# Mutating a nanobody against a DtxR-type helix-turn-helix protein

Target, an HTH DtxR-type domain-containing protein from Bacillota: MSESLEMYLKVIYTLTEQEERVHAIDIAKYMHISKPSVSKALAILKKEELVTSVEGRIELTTQGTKKAQQILSKYESIKEFLKQTLQLEEQDACINACRMEHIITDTCHQKIEEYLKEQKHD

Starting binder, a 116-residue nanobody: EVKLVESGGGLVQPGGSLRLSCAASGSTKIPYVFGWYRQTPGKQRDLVADIGIYGFTNYGDSVKGRFTISRDNTKNTVYLQMNSLKPEDTAVYYCYGWYLSSGDYWGQGTQVTVSS

Backbone model:
Amino acid sequence: MSESLEMYLKVIYTLTEQEERVHAIDIAKYMHISKPSVSKALAILKKEELVTSVEGRIELTTQGTKKAQQILSKYESIKEFLKQTLQLEEQDACINACRMEHIITDTCHQKIEEYLKEQKHD
Amino acid sequence: EVKLVESGGGLVQPGGSLRLSCAASGSTKIPYVFGWYRQTPGKQRDLVADIGIYGFTNYGDSVKGRFTISRDNTKNTVYLQMNSLKPEDTAVYYCYGWYLSSGDYWGQGTQVTVSS
């Protein structure tokens, strides 16, 4: 799955977690992109069985939800790691975590999580 | 009801810096999109910058590289660091919060004036 499609899953998860009615226009507004671009991405995600829609309302499938949760978990771990180890300001940590969440290996992510767990117990 | 209160505006010389703050209250939610627009007399409000919950940012072309938006979700507050200010940055700056189904909210505005 492409980096941009993973970003769409994360955004859809963020919006649909607390809102019952999320449409393509809401995603477009959140991401500052055109509604046609969102519709194109949604078509791909539907074909991949990660997203469904009913009367325009966008929802994640079970598979889509699991994938979105994995991406968000990586994002949060990477962000916290960068803030603790490199003393990055919030915004810079967020930007880098957003970029890194799609490309780091599972081993790297696991080591990051191990580091964070050990720091909380000290 | 959501209320957005700006602070930090004022008069500054060209090349100077200002930091705007906006605190949101009146809801248990934080805005999905938090940000700043500006308006000069006779014109529509233009996006300056906004930021999503997880740090996804957008900047207006004229401020990219000079302004930095950030947010502190624990304080329900958004910040705008404005560097290298120019006379054309003179405007009323409005805080903006988008809560999706709960709607859009605007602050009352804070004046920023850049002049020698």
């Amino acid at each position: 799955m492409s980096e941009s499609l993973e970003m769409y899953l994360k955004v859809i998860y963020t919006l649909t977690e607390q809102e019952e009615r999320v449409h393509a226009i809401d995603i477009a507004k959140y991401m500052h992109i055109s509604k046609p671009s969102v519709s194109k991405a949604l078509a791909i995600l539907k074909k991949e069985e990660l997203v469904t829609s009913v009367e325009g309302r966008i929802e994640l499938t079970t598979q889509g939800t699991k994938k979105a949760q994995q991406i968000l978990s990586k994002y949060e771990s990477i962000k916290e790691f960068l803030k603790q180890t490199l003393q990055l300001e919030e915004q810079d940590a967020c930007i880098n975590a957003c970029r890194m969440e799609h490309i780091i290996t599972d081993t790297c992510h696991q080591k990051i999580e191990e580091y964070l767990k050990e720091q909380k117990h000290d | 009801e959501v209320k957005l209160v700006e602070s930090g505006g004022g008069l500054v010389q060209p090349g100077g810096s200002l930091r705007l703050s906006c605190a949101a209250s009146g809801s248990t939610k934080i805005p999905y999109v938090f940000g700043w627009y500006r308006q000069t007399p006779g014109k529509q409000r233009d996006l300056v910058a906004d930021i999503g919950i997880y740090g996804f940012t957008n900047y207006g072309d004229s401020v990219k590289g000079r302004f930095t938006i950030s947010r502190d979700n624990t304080k329900n507050t958004v910040y705008l660091q404005m560097n290298s200010l120019k006379p054309e940055d003179t405007a009323v700056y409005y805080c903006y919060g988008w809560y999706l189904s709960s709607g859009d909210y605007w602050g009352q505005g804070t004046q920023v004036t850049v002049s020698s």

The site was mostly helical. It included target T14, L15, D26, K29 and Y30 and the loop residues E19 and H32, and extended to L72, Y75 and Q91. Numbering is sequential along each chain and follows no antibody scheme. Nothing was measured: all structures and outcomes were computed.

Each variant was made from the template, meaning the best design up to that point.

## 1. F56Q

Binder F56, in CDR2, rested against target M31. Predicted binding was stronger for F56Q than for the starting design, and the variant became the template. The glutamine only grazed target K10, Y30 and C98, contacts that did not explain the gain.

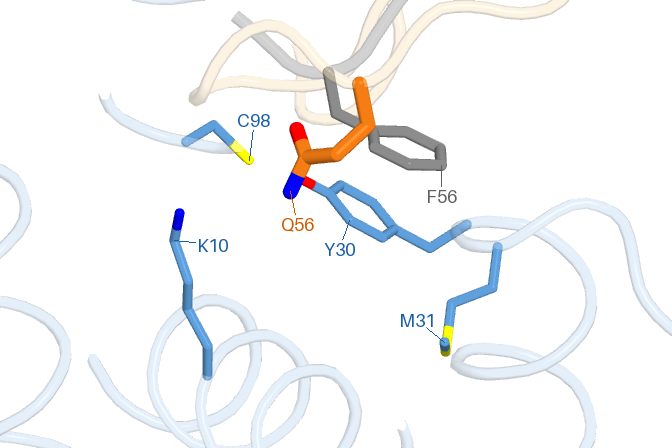
F56Q, with the old side chain in gray, the new one in orange, and target K10, Y30, M31 and C98 in blue. Throughout, dashed lines are the polar contacts of just the one model drawn; the discussion ignores those that don't recur across predictions.

## 2. Y32N

Binder Y32, in CDR1, lay against target T14, L15, E19 and Y30 and hydrogen-bonded to E19. By the model's reckoning, Y32N was a far weaker binder than the template. It could not be placed reliably on the target. Asparagine was probably too short to span this patch.

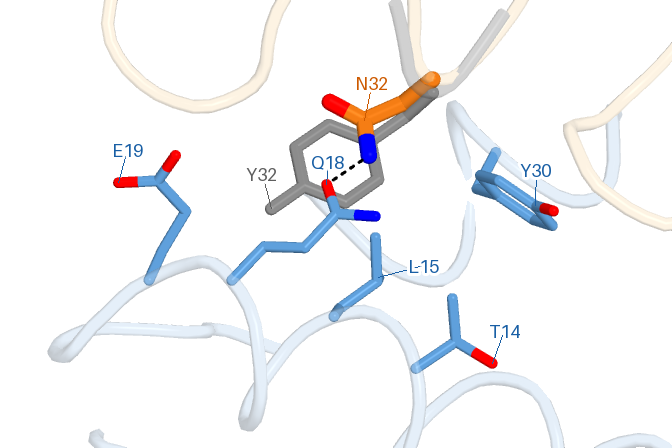
Y32N with target T14, L15, Q18, E19 and Y30.

## 3. K29F

Binder K29, in CDR1, formed a salt bridge with target E19. The prediction for K29F was a large setback, with no trustworthy binding geometry. Losing a positive charge beside the glutamate may have been responsible.

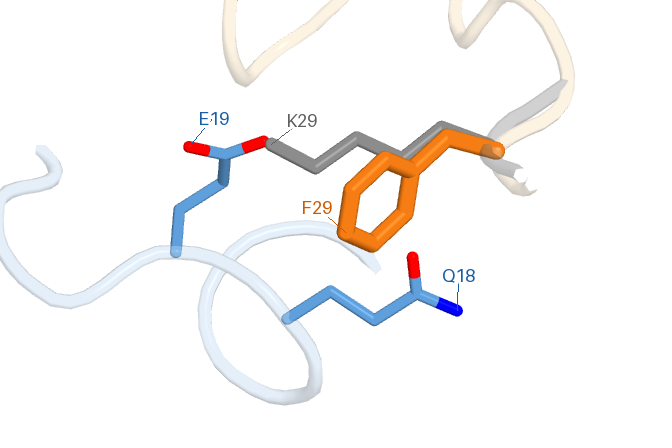
K29F laid onto the earlier design's pose, with target Q18 and E19.

## 4. Y54A

Binder Y54, in CDR2, contacted target K10, T14, L72 and Y75. The Y54A variant was predicted to bind worse than the template. Alanine only brushed target Y30 and Y75. Binder K29 switched its salt bridge from target E19 to E20, and binder Y32 lost its T14 contact and E19 hydrogen bond, suggesting that the ring had helped seat CDR1 too.

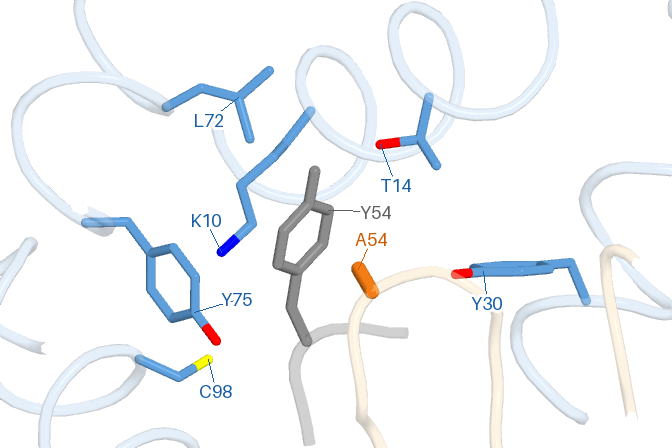
Y54A with target K10, T14, Y30, L72 and Y75.

## 5. Y32W

Tryptophan replaced binder Y32, the ring lying across target T14, L15, E19 and Y30. Modelled binding after Y32W was much worse than the template's, and no reliable complex emerged. Aromatic character alone seemed insufficient, perhaps because tryptophan is bulkier and lacks the hydroxyl.

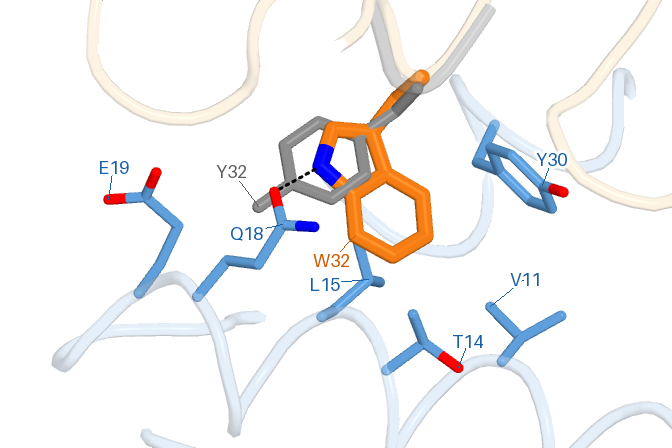
Y32W with target V11, T14, L15, E19 and Y30.

## 6. K29N

Binder K29, the salt-bridge partner of target E19, became asparagine. Computed binding strength fell far below the template's, and the binder's placement was uncertain. A polar replacement had now fared like a hydrophobic one, which pointed to lysine's charge or reach.

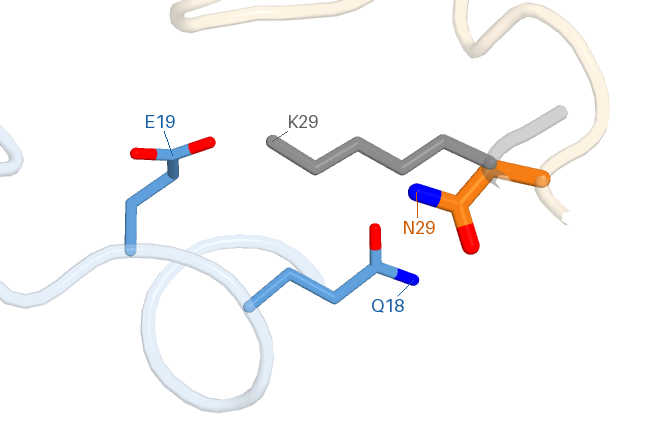
K29N with target Q18 and E19.

## 7. W98M

Binder W98, in CDR3, covered target D26, K29 and Y30. W98M amounted to a predicted setback. Methionine kept contact with target K29 and Y30 but not D26, and binder Y96 lost its hydrogen bond to target K29. New contacts by binder Y32 and S101 apparently could not make up for the broad indole ring.

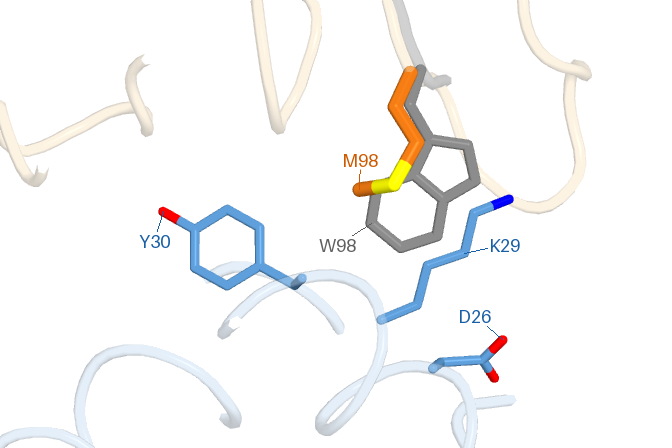
W98M with target D26, K29 and Y30.

## 8. S101G

Binder S101, in CDR3, hydrogen-bonded to target E19. The S101G variant was expected to bind far worse than the template, and had no dependable docked structure. Glycine removed the hydroxyl and may also have loosened the loop.

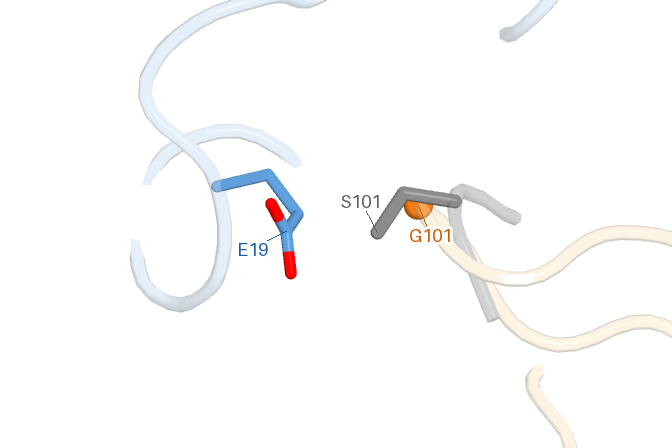
S101G with target E19.

## 9. W98I

Isoleucine replaced binder W98, which had sat against target D26, K29 and Y30. Predicted binding after W98I was worse than the template's. Of those partners only K29 remained, and its hydrogen bond with binder Y96 was again lost. Like methionine, isoleucine seemed too small for this surface.

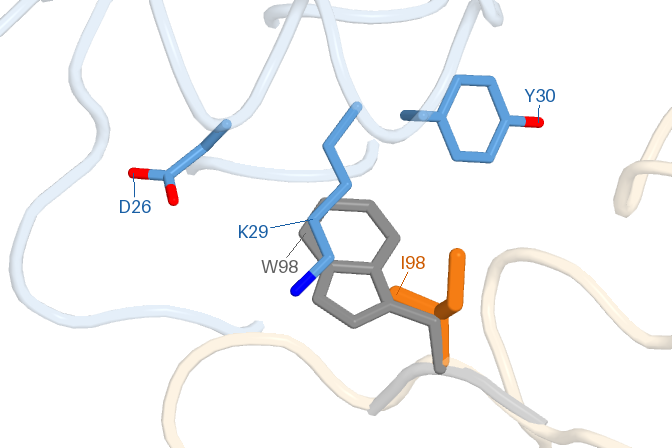
W98I with target D26, K29 and Y30.

## 10. D50W

Binder D50, in CDR2, touched target H32 and hydrogen-bonded to it. In the model, binding strength for D50W seemed much lower than for the template. No convincing complex was found, possibly because tryptophan was too large for the space.

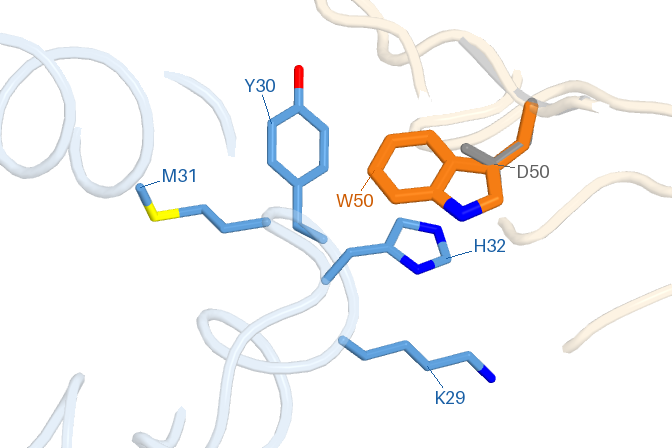
D50W laid onto the earlier design's pose, with target K29, Y30, M31 and H32.

## 11. Y32A

Binder Y32, which spanned target T14, L15, E19 and Y30, was cut back to alanine. The model judged Y32A a weaker binder than the template. Alanine reached only target Y30, while binder I53 picked up target T14. Lost packing and the missing hydrogen bond were likely causes, though the contacts did not explain why alanine cost less than asparagine.

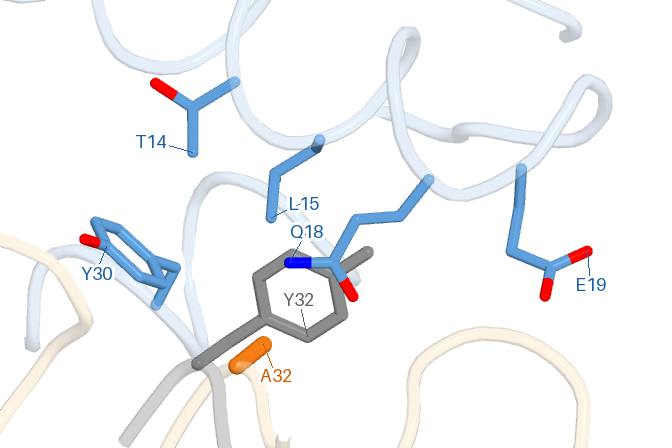
Y32A with target T14, L15, Q18, E19 and Y30.

## 12. D50H

Histidine replaced binder D50, a hydrogen-bond partner of target H32. D50H was a predicted improvement and joined F56Q in the template. The new side chain met target H32 only lightly, and binder N58 lost its hydrogen bond to that residue. The contacts left the gain unexplained, although histidine is smaller than tryptophan and lacks aspartate's negative charge.

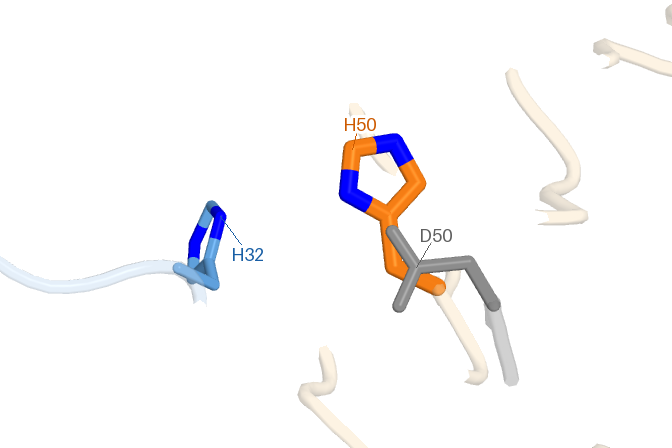
D50H with target H32.

## 13. L100G

Binder L100, in CDR3, leaned on target L15, E19 and D26. The L100G variant was computed to bind better than the template and was carried forward. Glycine scarcely reached target E19, but binder W98 gained contact with target L15, binder S101 added a backbone hydrogen bond to E19, and binder L47 met target H32. Binder Y54 lost its contact with target K10 and a hydrogen bond to T14. Removing the leucine may have let CDR3 settle closer.

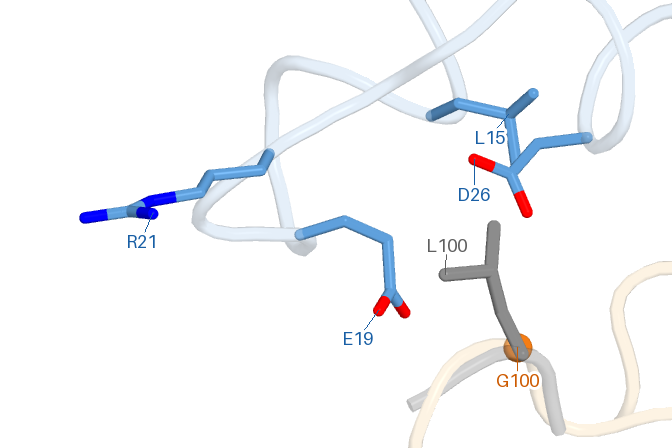
L100G with target L15, E19, R21 and D26.

## 14. Q56R

Binder Q56 now rested on target M7. Modelled binding after Q56R was on par with the template's, so glutamine stayed. Arginine kept that contact, reached target M31 and hydrogen-bonded to its backbone. The cost of ordering and desolvating a long, charged side chain may have offset these additions.

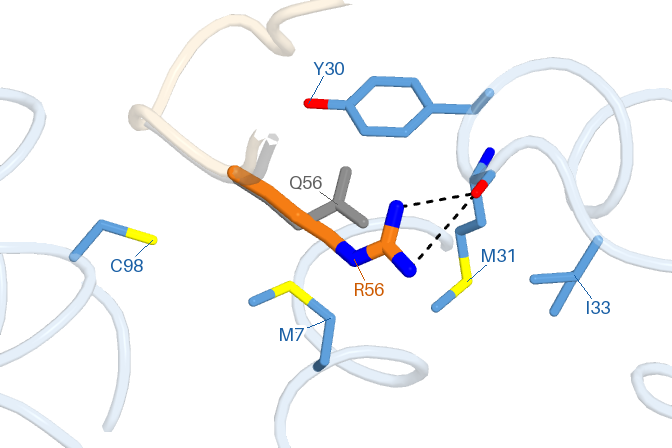
Q56R with target M7, Y30, M31, I33 and C98.

## 15. Y32N

Y32N was repeated on the updated template, where the tyrosine touched target Q18 as well as T14, L15, E19 and Y30. Predicted binding strength was far lower than the template's. Asparagine retained only target L15 and Y30, and binder Q56 gained a hydrogen bond to Y30. The lost E19 hydrogen bond and reduced packing again suggested insufficient reach.

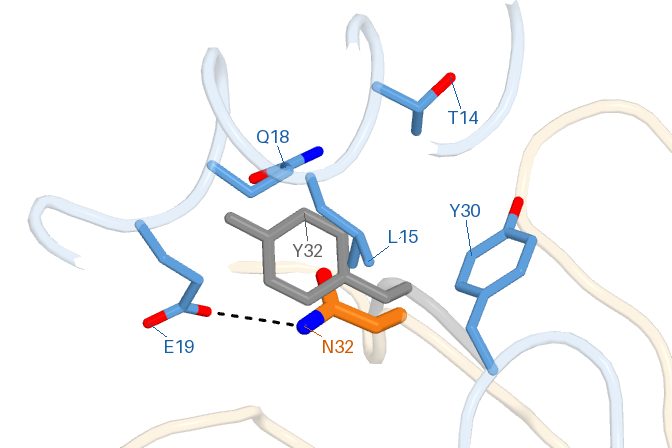
Y32N with target T14, L15, Q18, E19 and Y30.

## 16. Y32R

Arginine replaced binder Y32, which had hydrogen-bonded to target E19 and covered the adjoining patch. By the model's estimate, Y32R was a much weaker binder than the template, with no well-defined position on the target. A possible charge pair with E19 was apparently no substitute for tyrosine's shape.

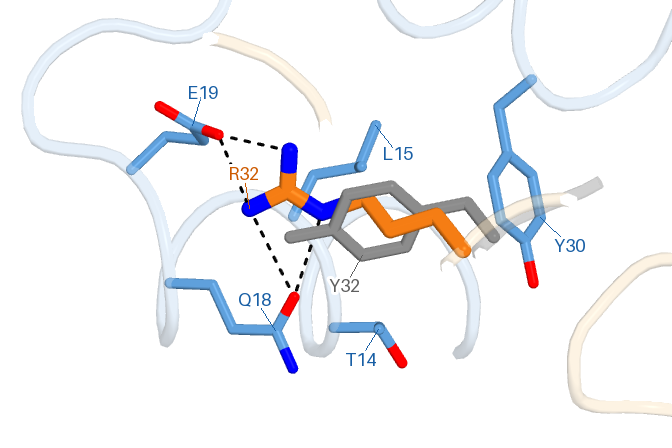
Y32R with target T14, L15, Q18, E19 and Y30.

## 17. Y54I

Binder Y54 bridged target T14, L72 and Y75. Y54I came out as a computed setback. Isoleucine gave up those partners for contact with target K10 and a backbone hydrogen bond to target Y30. As with alanine, it probably lacked the length and flat face to span the site.

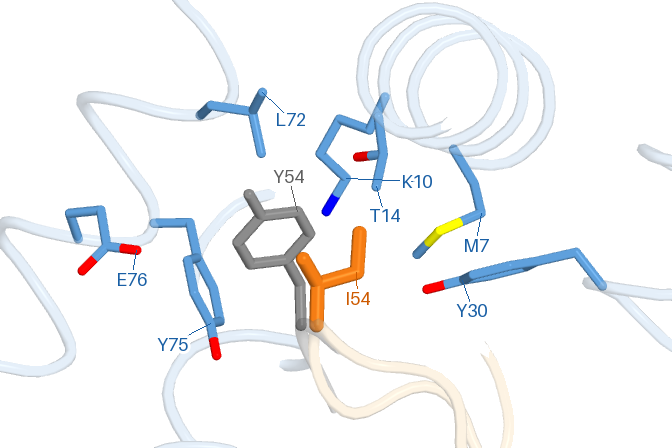
Y54I with target K10, T14, Y30, L72 and Y75.

## 18. G55I

Binder G55, in CDR2, just skimmed target Y75, C94 and C98. The G55I variant was predicted to bind worse than the template. Isoleucine pressed against target C94 and I95, and binder Y54 regained a hydrogen bond to target T14, but binder Q56 and Y79 parted from target M7 and Q91, respectively. The branched side chain may have displaced the loop.

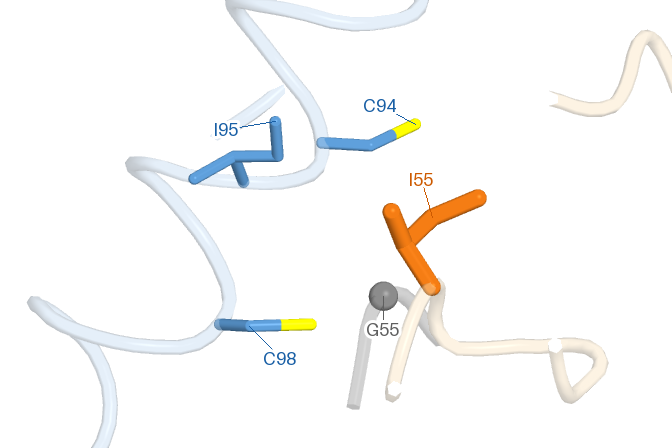
G55I with target C94, I95 and C98.

## The final design and what the target wants

The best design was F56Q/D50H/L100G, predicted to bind far better than the starting nanobody, with a confidently modelled interface.

Final sequence: EVKLVESGGGLVQPGGSLRLSCAASGSTKIPYVFGWYRQTPGKQRDLVAHIGIYGQTNYGDSVKGRFTISRDNTKNTVYLQMNSLKPEDTAVYYCYGWYGSSGDYWGQGTQVTVSS

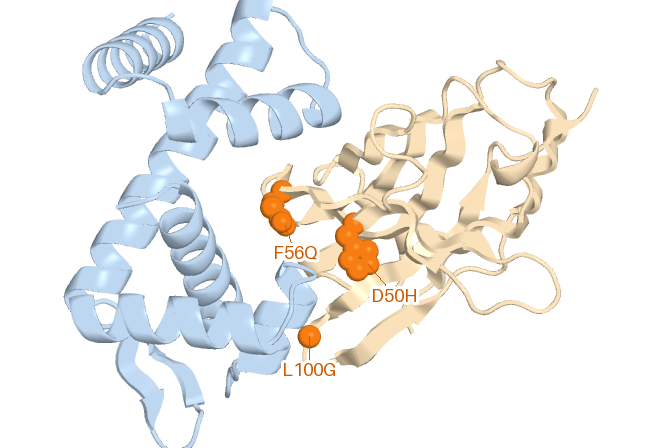
The final complex, with the target in pale blue, the binder in pale orange and the side chains changed by F56Q/D50H/L100G as orange spheres.

The predictions favored three aromatic anchors on the binder: Y32 on the target's T14, L15, Q18, E19 and Y30 patch, Y54 across target T14, L72 and Y75, and W98 over target L15, D26, K29 and Y30. Around them, binder S101 hydrogen-bonded to target E19, and binder D104, which was never varied, paired with target K29. Lysine was also favored at binder position 29, although its salt bridge was not among the final contacts.

Elsewhere on the binder, the model preferred histidine at 50, glutamine or arginine at 56, and glycine at 55 and 100, where larger side chains made more contacts of their own yet fared worse. The predictions argued against replacing the aromatic anchors, removing the charge at 29 or the hydroxyl at 101, and placing tryptophan at 50 or isoleucine at 55.